# Engineering an antibody Fv against a hemerythrin-like protein

The target is a hemerythrin-like metal-binding protein from Pseudodesulfovibrio. The site considered here consists of a helical surface and the neighbouring N-terminal loop.

Target sequence: MGLIDWDETMSVGVEEIDIQHRQLILLVNESYEALQRHDEDKIPALLEKMKEYAAVHFETEESYMKRNNYPGLEAHKLKHVRFKKDVEEFQQKKYEKTNLSKLFVYLSRWLTRHIMDEDKRYTVYMRSKA

Starting Fv: VH: EVQLVESGGGLVQPGGSLRLSCAASGFTFSRYTMHWVRQATGKGLEWVSGILPLGGTFYPDSVKGRFTISRENAKNSLYLQMNSLRAGDTAVYYCARDEADEDLPGIIMDVWGQGTTVTVSS VL: DIQMTQSPSTLSASVGDRVTITCRASQSIDDELAWYQQKPGKAPKLLIYKASNLQSGVPSRFSGSGSGTEFTLTISSLQPDDFATYYCKQDLLPPTFGQGTKVEIK

Predicted structure:
């Protein structure tokens, strides 16, 4: 059982973005499963993969918003920057179970808000222009 | 006004099952992590389950495998399916909203319902 | 799991008294601690989050302090509405509560 289970209510209506959201969820879930199995040695590499994919995903979203003149682009970019900084701060702490528990609660909440609120807001805006 | 209203409590025999419901109103339910917390008569509080907005679930060892938390975001409803009930599960069960977001990591239960009573007795 | 130990278990006090309740964690939890108030027959109410931040609508006579393993809830001047049971809770997964401190009228 994953930390986050995809369902269709999470779709933002843009196929490339939905595919990337599913992949980001898979990476987060893989890292969480490693914690549950006491395979903590694997978590640093998995979190680096998650960070790298998140950067690719953020570039895709920001390009989409820019091409479509989304007025909330700069505010959205700031949330992406804050995510990167927060994950790096968690990584600076040792990979103890207490710190990892905080990180996975943070990731799950951030992804939920990112997908269900922030990303839906811009895709709703884009549809109103069509 | 933010409200949580629990229901479904009652008297059940050991080994039995019961399903609790929590109706939420006054906030965007789908954005919040939700929890069940229980309290035996004259005792302290014990967290028994949590569920993330997108469906990830958490359980302490005391209920893992016996309790299942779920939610229906479209109905603003949270559920707790309790199976294989024991006398030690007798308590008031509270539904609680988790206020924490990306700026406040951790589990912070800011809104609670008034609870529903489960009695497990032969 | 992280165990939370409160002291005292029961405290008798008069209106106007300064009341101090202590909570100890079995391992460091940084500032990830909340305080709750519960009156008989009622649900808990959040007072303090992240060790020292006052929840909206909570009177300023309540304050929290501490970090790491030692935490304190202080009521600067006890009021009639403050006779209740107080719980600390650590905010990590799985969250755990202290056993409670009952504040009674003297």
């Amino acid at each position: 059982m994953g930390l986050i289970d995809w369902d269709e209510t999470m779709s933002v209506g843009v196929e490339e973005i939905d595919i990337q959201h599913r992949q980001l969820i898979l990476l987060v879930n893989e890292s969480y499963e490693a914690l549950q199995r006491h395979d903590e040695d694997k978590i640093p590499a998995l979190l680096e993969k998650m960070k790298e994919y998140a950067a690719v995903h953020f570039e895709t979203e920001e390009s989409y918003m820019k091409r479509n003149n989304y007025p909330g682009l700069e505010a959205h970019k700031l949330k992406h920057v804050r995510f990167k900084k927060d994950v790096e701060e968690f990584q600076q702490k040792k990979y103890e179970k207490t710190n990892l528990s905080k990180l996975f609660v943070y990731l799950s909440r951030w992804l939920t808000r990112h997908i269900m609120d922030e990303d839906k807001r811009y895709t709703v805006y884009m549809r109103s222009k069509a | 006004e933010v409200q949580l209203v629990e229901s479904g409590g009652g008297l059940v025999q050991p080994g039995g099952s019961l399903r609790l419901s929590c109706a939420a109103s006054g906030f965007t339910f789908s954005r919040y992590t939700m929890h069940w917390v229980r309290q035996a008569t004259g005792k302290g509080l014990e967290w028994v389950s949590g569920i993330l907005p997108l469906g990830g679930t958490f359980y302490p060892d005391s209920v893992k495998g016996r309790f299942t938390i779920s939610r229906e975001n479209a109905k603003n409803s949270l559920y707790l399916q309790m199976n294989s009930l024991r006398a030690g599960d007798t308590a008031v069960y509270y539904c609680a909203r988790d206020e924490a977001d990306e700026d406040l990591p951790g589990i912070i239960m800011d809104v609670w319902g008034q609870g529903t009573t489960v009695t497990v007795s032969s | 799991d992280i165990q939370m130990t409160q002291s005292p278990s029961t405290l008798s006090a008069s209106v106007g008294d300064r009341v101090t309740i202590t909570c100890r964690a079995s391992q460091s939890i940084d500032d990830e601690l909340a305080w709750y108030q519960q009156k008989p027959g009622k649900a808990p109410k959040l007072l303090i989050y992240k060790a020292s931040n006052l929840q909206s609508g909570v009177p300023s006579r309540f304050s929290g302090s501490g970090s790491g393993t030692e935490f304190t809830l202080t009521i600067s001047s006890l009021q009639p509405d403050d006779f209740a049971t107080y719980y600390c809770k650590q905010d990590l997964l799985p969250p755990t509560f202290g056993q409670g401190t009952k504040v009674e009228i003297k």

Every structure and binding effect described here is a computational prediction, not a measurement. Binder residues are marked HC (heavy chain) or LC (light chain), and unmarked residues belong to the target. Numbering runs sequentially along each chain and follows no antibody scheme. Each candidate is made from the baseline, the best design so far, and compared with it.

## 1. HC P105L

HC P105L, in CDR-H3, is predicted to be helpful and becomes the baseline. The starting Fv cannot be placed reliably on the target, whereas this candidate docks with HC L105 against Y106. Leucine may supply a nonpolar partner for the aromatic ring, and removing proline may also free the loop's backbone.

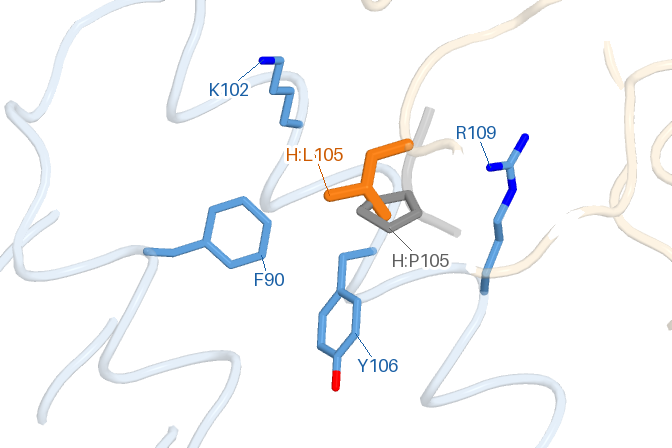
HC P105L is shown with the old side chain in gray, the new one in orange, and target F90, K102, Y106 and R109 in blue. In every panel, a dashed line is a polar contact in that particular model; the description keeps to bonds found in a majority of the models.

## 2. HC L105F

With HC L105F, the candidate is expected to be a weaker binder, so leucine stays. HC L105 rests against Y106, but with phenylalanine the model no longer settles on a trustworthy binding arrangement. The rigid ring may be too bulky here, although there are no new contacts to confirm this.

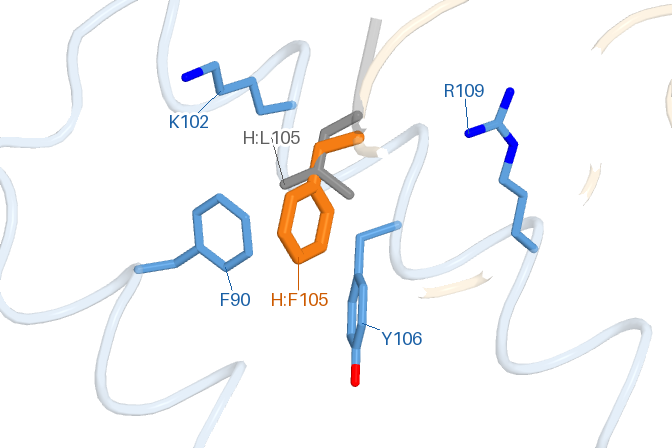
HC L105F is shown beside target F90, K102, Y106 and R109.

## 3. LC L92T

The CDR-L3 swap LC L92T gives a predicted loss and is dropped. Leucine lies across T98, S101 and K102, while threonine reaches only T98 and K102. The shorter, more polar side chain probably covers this stretch of helix less well.

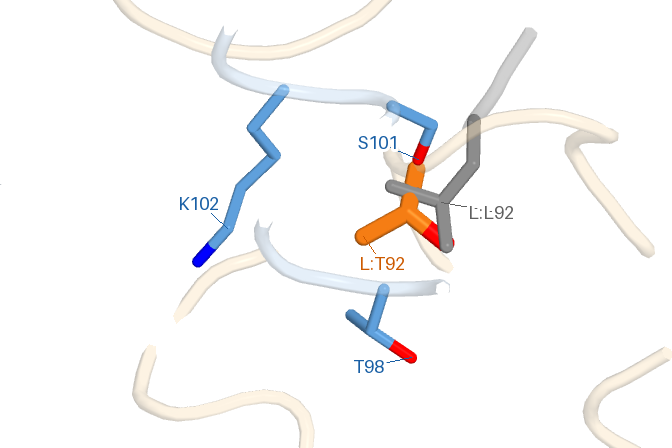
LC L92T is shown with target T98, S101 and K102.

## 4. HC L52I

HC L52I, in CDR-H2, brings a large predicted gain and is carried forward. The side chain trades its contact with S108 for one with I4 in the N-terminal loop. Nearby, HC L54 gains contacts with I4 and L111, and HC R31 forms a salt bridge with D117, while LC L93 leaves Y32.

Leucine and isoleucine differ only in branching, so the benefit probably comes from a change of shape that reseats the surrounding loops.

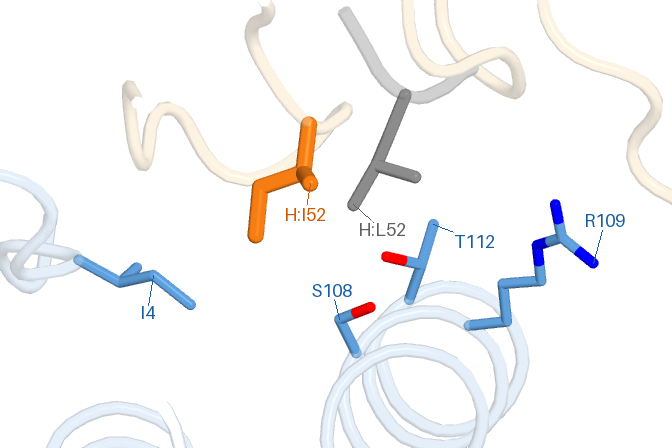
HC L52I is shown among target I4, S108, R109 and T112.

## 5. HC I52F + HC D103N

The candidate with HC I52F + HC D103N is predicted to bind more tightly and becomes the baseline. Where isoleucine touches I4, the phenyl ring nestles among L3, Y32, V105 and S108. CDR-H2 also gains backbone-to-backbone hydrogen bonds, from HC L54 to D5 and from HC G56 to L3.

In CDR-H3, HC N103 gives up the aspartate's salt bridge with R82 and finds no lasting partner. HC F58 leaves Y32 and F104, HC L54 leaves L111, and LC K50 approaches the like-charged K102. Filling a largely nonpolar patch plausibly outweighs these costs, but neither swap is tested alone.

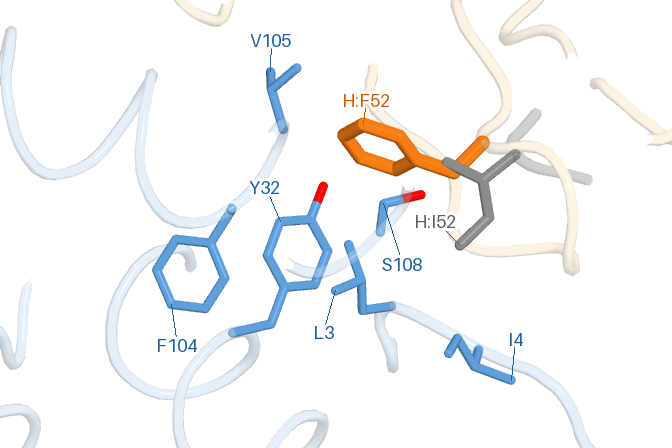
HC I52F is shown with target L3, I4, Y32, F104, V105 and S108.

## 6. HC F52H + HC L54F + HC L105E

Together, HC F52H + HC L54F + HC L105E rank worse, and the baseline stands. HC H52 touches I4 and hydrogen-bonds to S108 and T112, replacing phenylalanine's broad packing. HC F54 exchanges I4 for D7, and the CDR-H2 backbone bonds to D5 and L3 disappear. HC E105 meets F90 and forms a salt bridge with K102, leaving Y106 to HC E102.

The new polar contacts apparently fail to repay the lost packing and backbone pairing, though no single swap can be blamed.

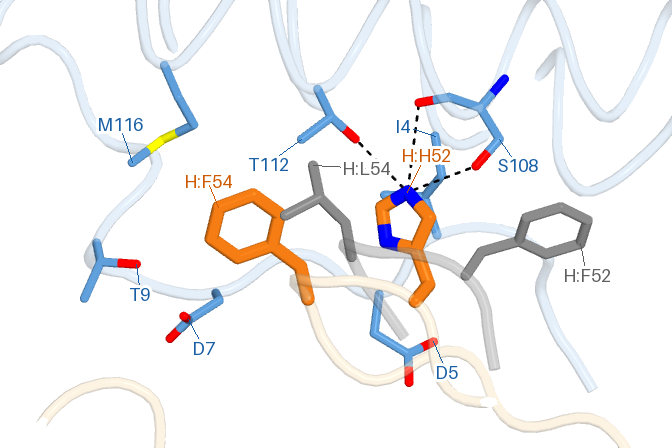
HC L54F and HC F52H are shown with target I4, D5, D7, T9, S108, T112 and M116.

## 7. LC L93I

LC L93I is predicted to be harmless but offers no clear gain, so it is not adopted here. Both residues hydrogen-bond to S101 through the backbone, although isoleucine loses leucine's packing against that serine. This packing therefore seems to contribute little.

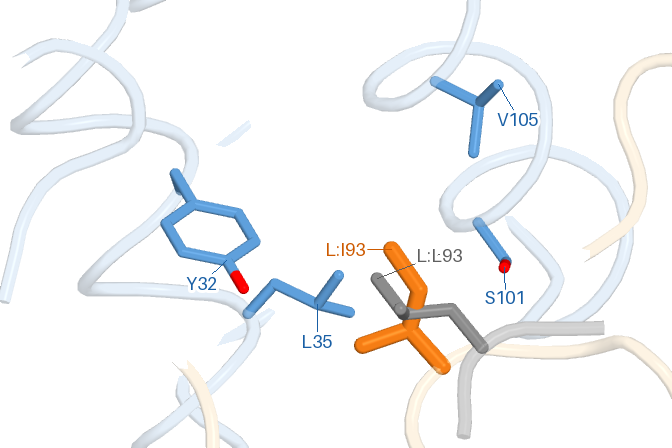
LC L93I is shown near target Y32, L35, S101 and V105.

## 8. HC L104F + LC L92R

HC L104F + LC L92R produces a large predicted loss and is discarded. HC F104 keeps the backbone hydrogen bond that leucine makes to R109. LC R92, however, abandons T98 and S101 and brings a positive charge close to K102. Elsewhere, HC D101 loses its bond to R109, and HC R31 nears the like-charged R113.

Repulsion and lost packing are a plausible explanation, but the added ring in CDR-H3 may share responsibility.

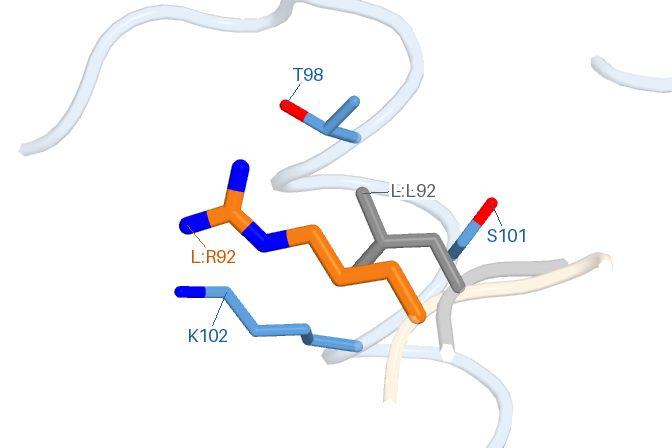
LC L92R is shown beside target T98, S101 and K102.

## 9. LC I29T + LC L92F + LC L93I

With LC I29T + LC L92F + LC L93I, the Fv is expected to be a stronger binder, and all three swaps enter the baseline. LC F92 spans T98, S101 and K102, whereas the preceding baseline's leucine reaches only T98 and S101. LC I93 preserves the backbone bond to S101. In CDR-L1, LC T29 sheds a glancing contact with T98. LC K50 no longer sits close to K102, and HC L54 loses M116.

Wider coverage by the ring and reduced repulsion could both help, though their shares cannot be separated.

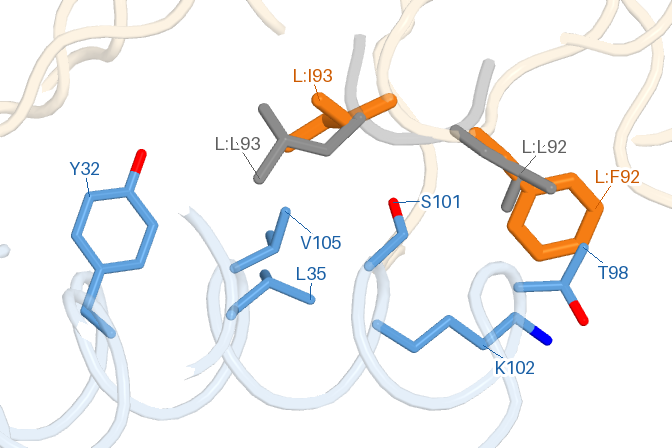
LC L92F and LC L93I are shown with target Y32, L35, T98, S101, K102 and V105.

## 10. HC T57I

HC T57I, in CDR-H2, ranks far worse, so threonine remains. Isoleucine retains the backbone hydrogen bond to Y32 and adds a contact with M1, which does little to explain the result. Farther away, LC E32 loses its salt bridge with K102 and HC A100 its backbone bond to R113, while LC D30 pairs with K102 and HC D98 with R109. The swap may shift the whole Fv into a less favorable position.

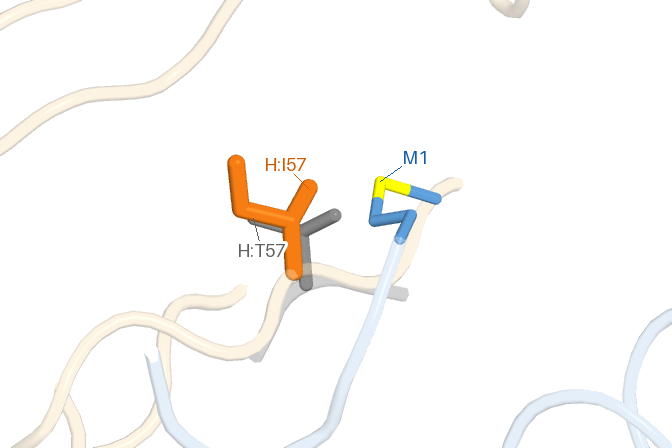
HC T57I is shown next to target M1.

## 11. HC R31H

The CDR-H1 swap HC R31H leaves predicted binding about the same, and the baseline keeps arginine. A hydrogen bond to D117 replaces the salt bridge, and HC L54 regains M116. A polar partner for D117 may be sufficient, even without a full positive charge.

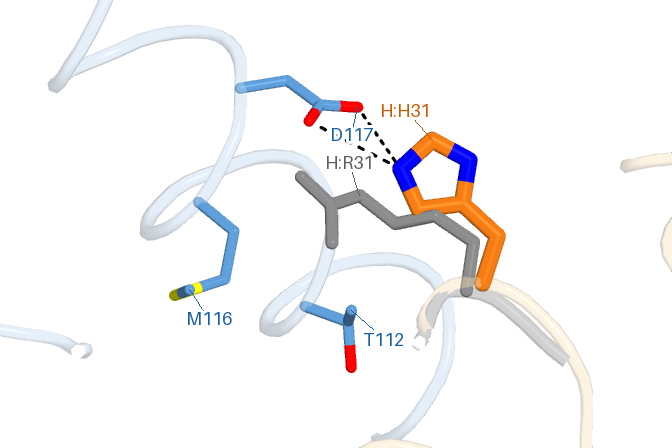
HC R31H is shown with target T112, M116 and D117.

## 12. HC F52E + HC P53A + HC L105I

The candidate carrying HC F52E + HC P53A + HC L105I is predicted to bind far more weakly and is set aside. HC E52 hydrogen-bonds to S108 and forms a salt bridge with R109, but loses L3, Y32 and V105. HC A53 only grazes T112, where proline packs, and HC I105 keeps Y106 while exchanging K102 for F90.

Although further salt bridges appear, R109 loses its hydrogen bonds to the backbones of HC E99, HC D101 and HC L104. Glutamate may both vacate the nonpolar patch and draw R109 away from those partners, but the other swaps could also contribute.

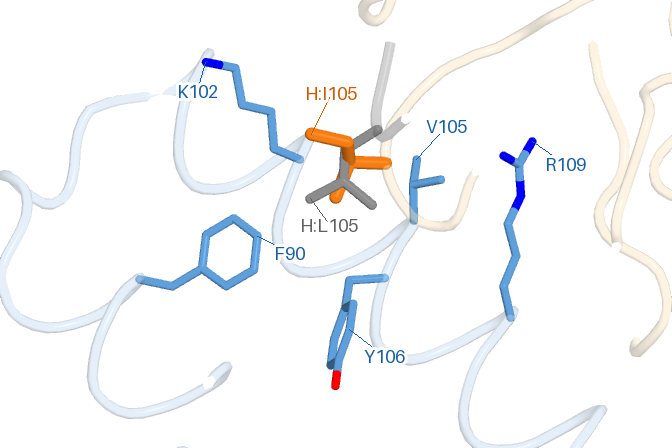
HC L105I is shown among target F90, K102, V105, Y106 and R109.

## 13. HC G55P

HC G55P is predicted to be very harmful and is not kept. Like glycine, proline only brushes L3 and D5. The losses lie elsewhere: HC F52 parts from Y32 and V105, and HC A100 from R113, despite new polar contacts to R109 and K102. Proline's restricted backbone probably reshapes CDR-H2 and unseats the nearby phenyl ring.

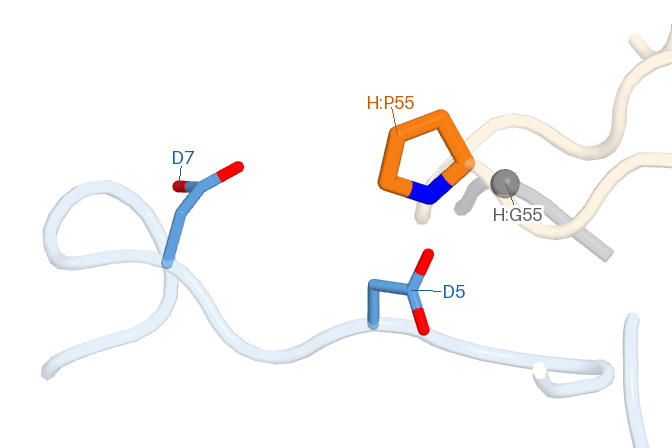
HC G55P is shown near target D5 and D7.

## 14. HC G56Q + HC L105I

A large predicted loss follows HC G56Q + HC L105I, leaving the baseline unchanged. HC I105 touches K102 and Y106 just as leucine does. HC Q56 leans on Y32 and forfeits glycine's backbone bond to L3. HC L54 also loses its bond to D5, and HC F52 separates from L3 and Y32.

The swaps are not isolated, but these changes suggest that a side chain at HC position 56 pushes CDR-H2 off the N-terminal loop.

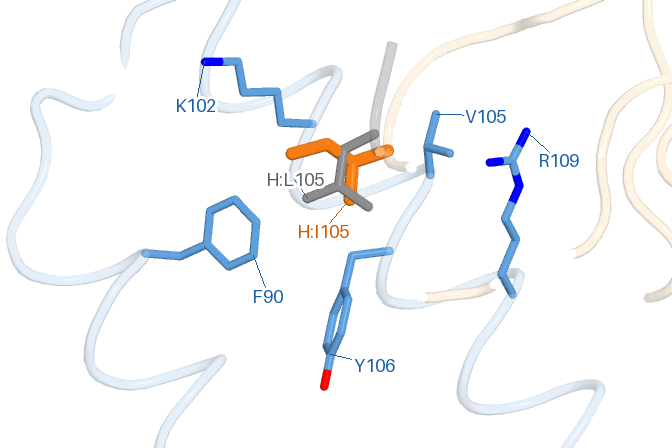
HC L105I is shown with target F90, K102, V105, Y106 and R109.

## 15. HC G55D

HC G55D ranks about level with the baseline, which retains glycine. In place of glycine's faint contacts with L3 and D5, aspartate puts a negative charge near D5 and D7, at no evident cost. Set beside the proline result, this suggests that backbone geometry matters more here than charge.

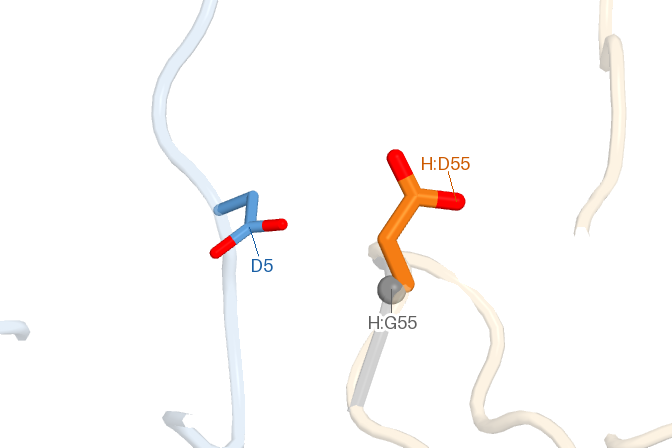
HC G55D is shown beside target D5.

## 16. HC G56T + HC D101S

With HC G56T + HC D101S, the candidate is expected to be a much weaker binder, and neither swap is retained. HC S101 preserves aspartate's backbone bond to R109. HC T56 hydrogen-bonds to N29 and touches Y32, but no longer pairs with the L3 backbone. HC L54 loses I4 and its bond to D5, and HC F52 loses L3.

The resemblance to candidate 14 again points to the loss of glycine, although a second swap is present in both cases.

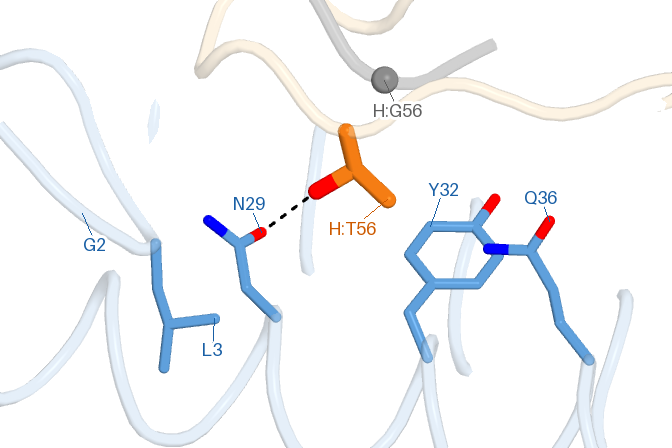
HC G56T is shown among target G2, L3, N29, Y32 and Q36.

## 17. LC I93P

LC I93P ranks far worse, so isoleucine stays. Proline keeps the backbone bond to S101 and adds packing against S101 and V105, so the local contacts do not explain the outcome. However, LC E32 loses K102 and HC D101 loses R109, as those target residues take other partners. Since leucine and isoleucine perform alike here, proline may constrain CDR-L3 in a way that disturbs neighbouring loops.

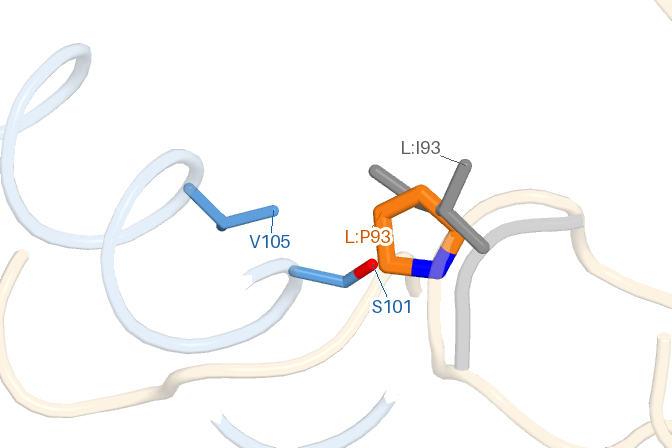
LC I93P is shown with target S101 and V105.

## The final design and what the target favors

Candidate 9 is the best design overall and is predicted to bind far more tightly than the starting Fv, with a confidently modelled interface. Relative to the start, it carries HC L52F + HC D103N + HC P105L + LC I29T + LC L92F + LC L93I.

Final Fv: VH: EVQLVESGGGLVQPGGSLRLSCAASGFTFSRYTMHWVRQATGKGLEWVSGIFPLGGTFYPDSVKGRFTISRENAKNSLYLQMNSLRAGDTAVYYCARDEADENLLGIIMDVWGQGTTVTVSS VL: DIQMTQSPSTLSASVGDRVTITCRASQSTDDELAWYQQKPGKAPKLLIYKASNLQSGVPSRFSGSGSGTEFTLTISSLQPDDFATYYCKQDFIPPTFGQGTKVEIK

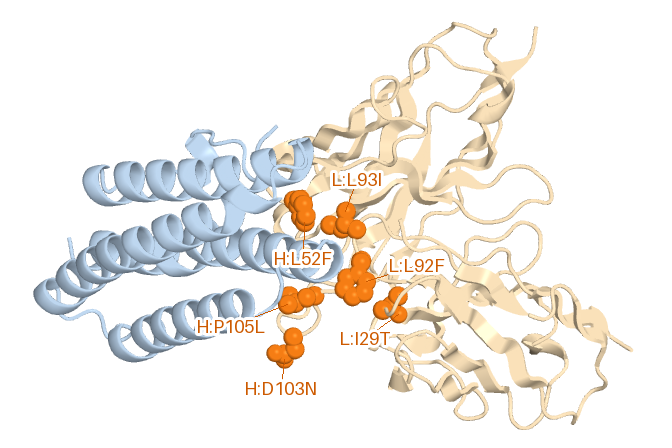
The final complex is shown with the target in pale blue, the binder in pale orange, and side chains that differ from the start as orange spheres.

The predictions favor nonpolar side chains shaped to each patch. HC F52 sits among L3, Y32, V105 and S108, and LC F92 covers T98, S101 and K102, although both arrive alongside other swaps. Against K102 and Y106, HC position 105 favors leucine over proline or phenylalanine.

Backbone hydrogen bonds carry much of the remaining modelled interface. HC L54 and HC G56 pair with the N-terminal loop, an arrangement that appears to need the glycine, and HC T57 bonds to Y32. The CDR-H3 backbone holds R109 and R113, while LC position 93 bonds to S101 with either leucine or isoleucine. Among the polar side chains, LC E32 pairs with K102, and arginine or histidine at HC position 31 serves D117.

The predictions disfavor proline at HC position 55 or LC position 93, isoleucine at HC position 57, and threonine at LC position 92. They also disfavor the combinations that make HC F52 polar, enlarge HC G56, or put arginine beside K102. New salt bridges appear in many of the lowest-ranked candidates, so preserving packing and loop shape looks more valuable on this target than adding charge pairs.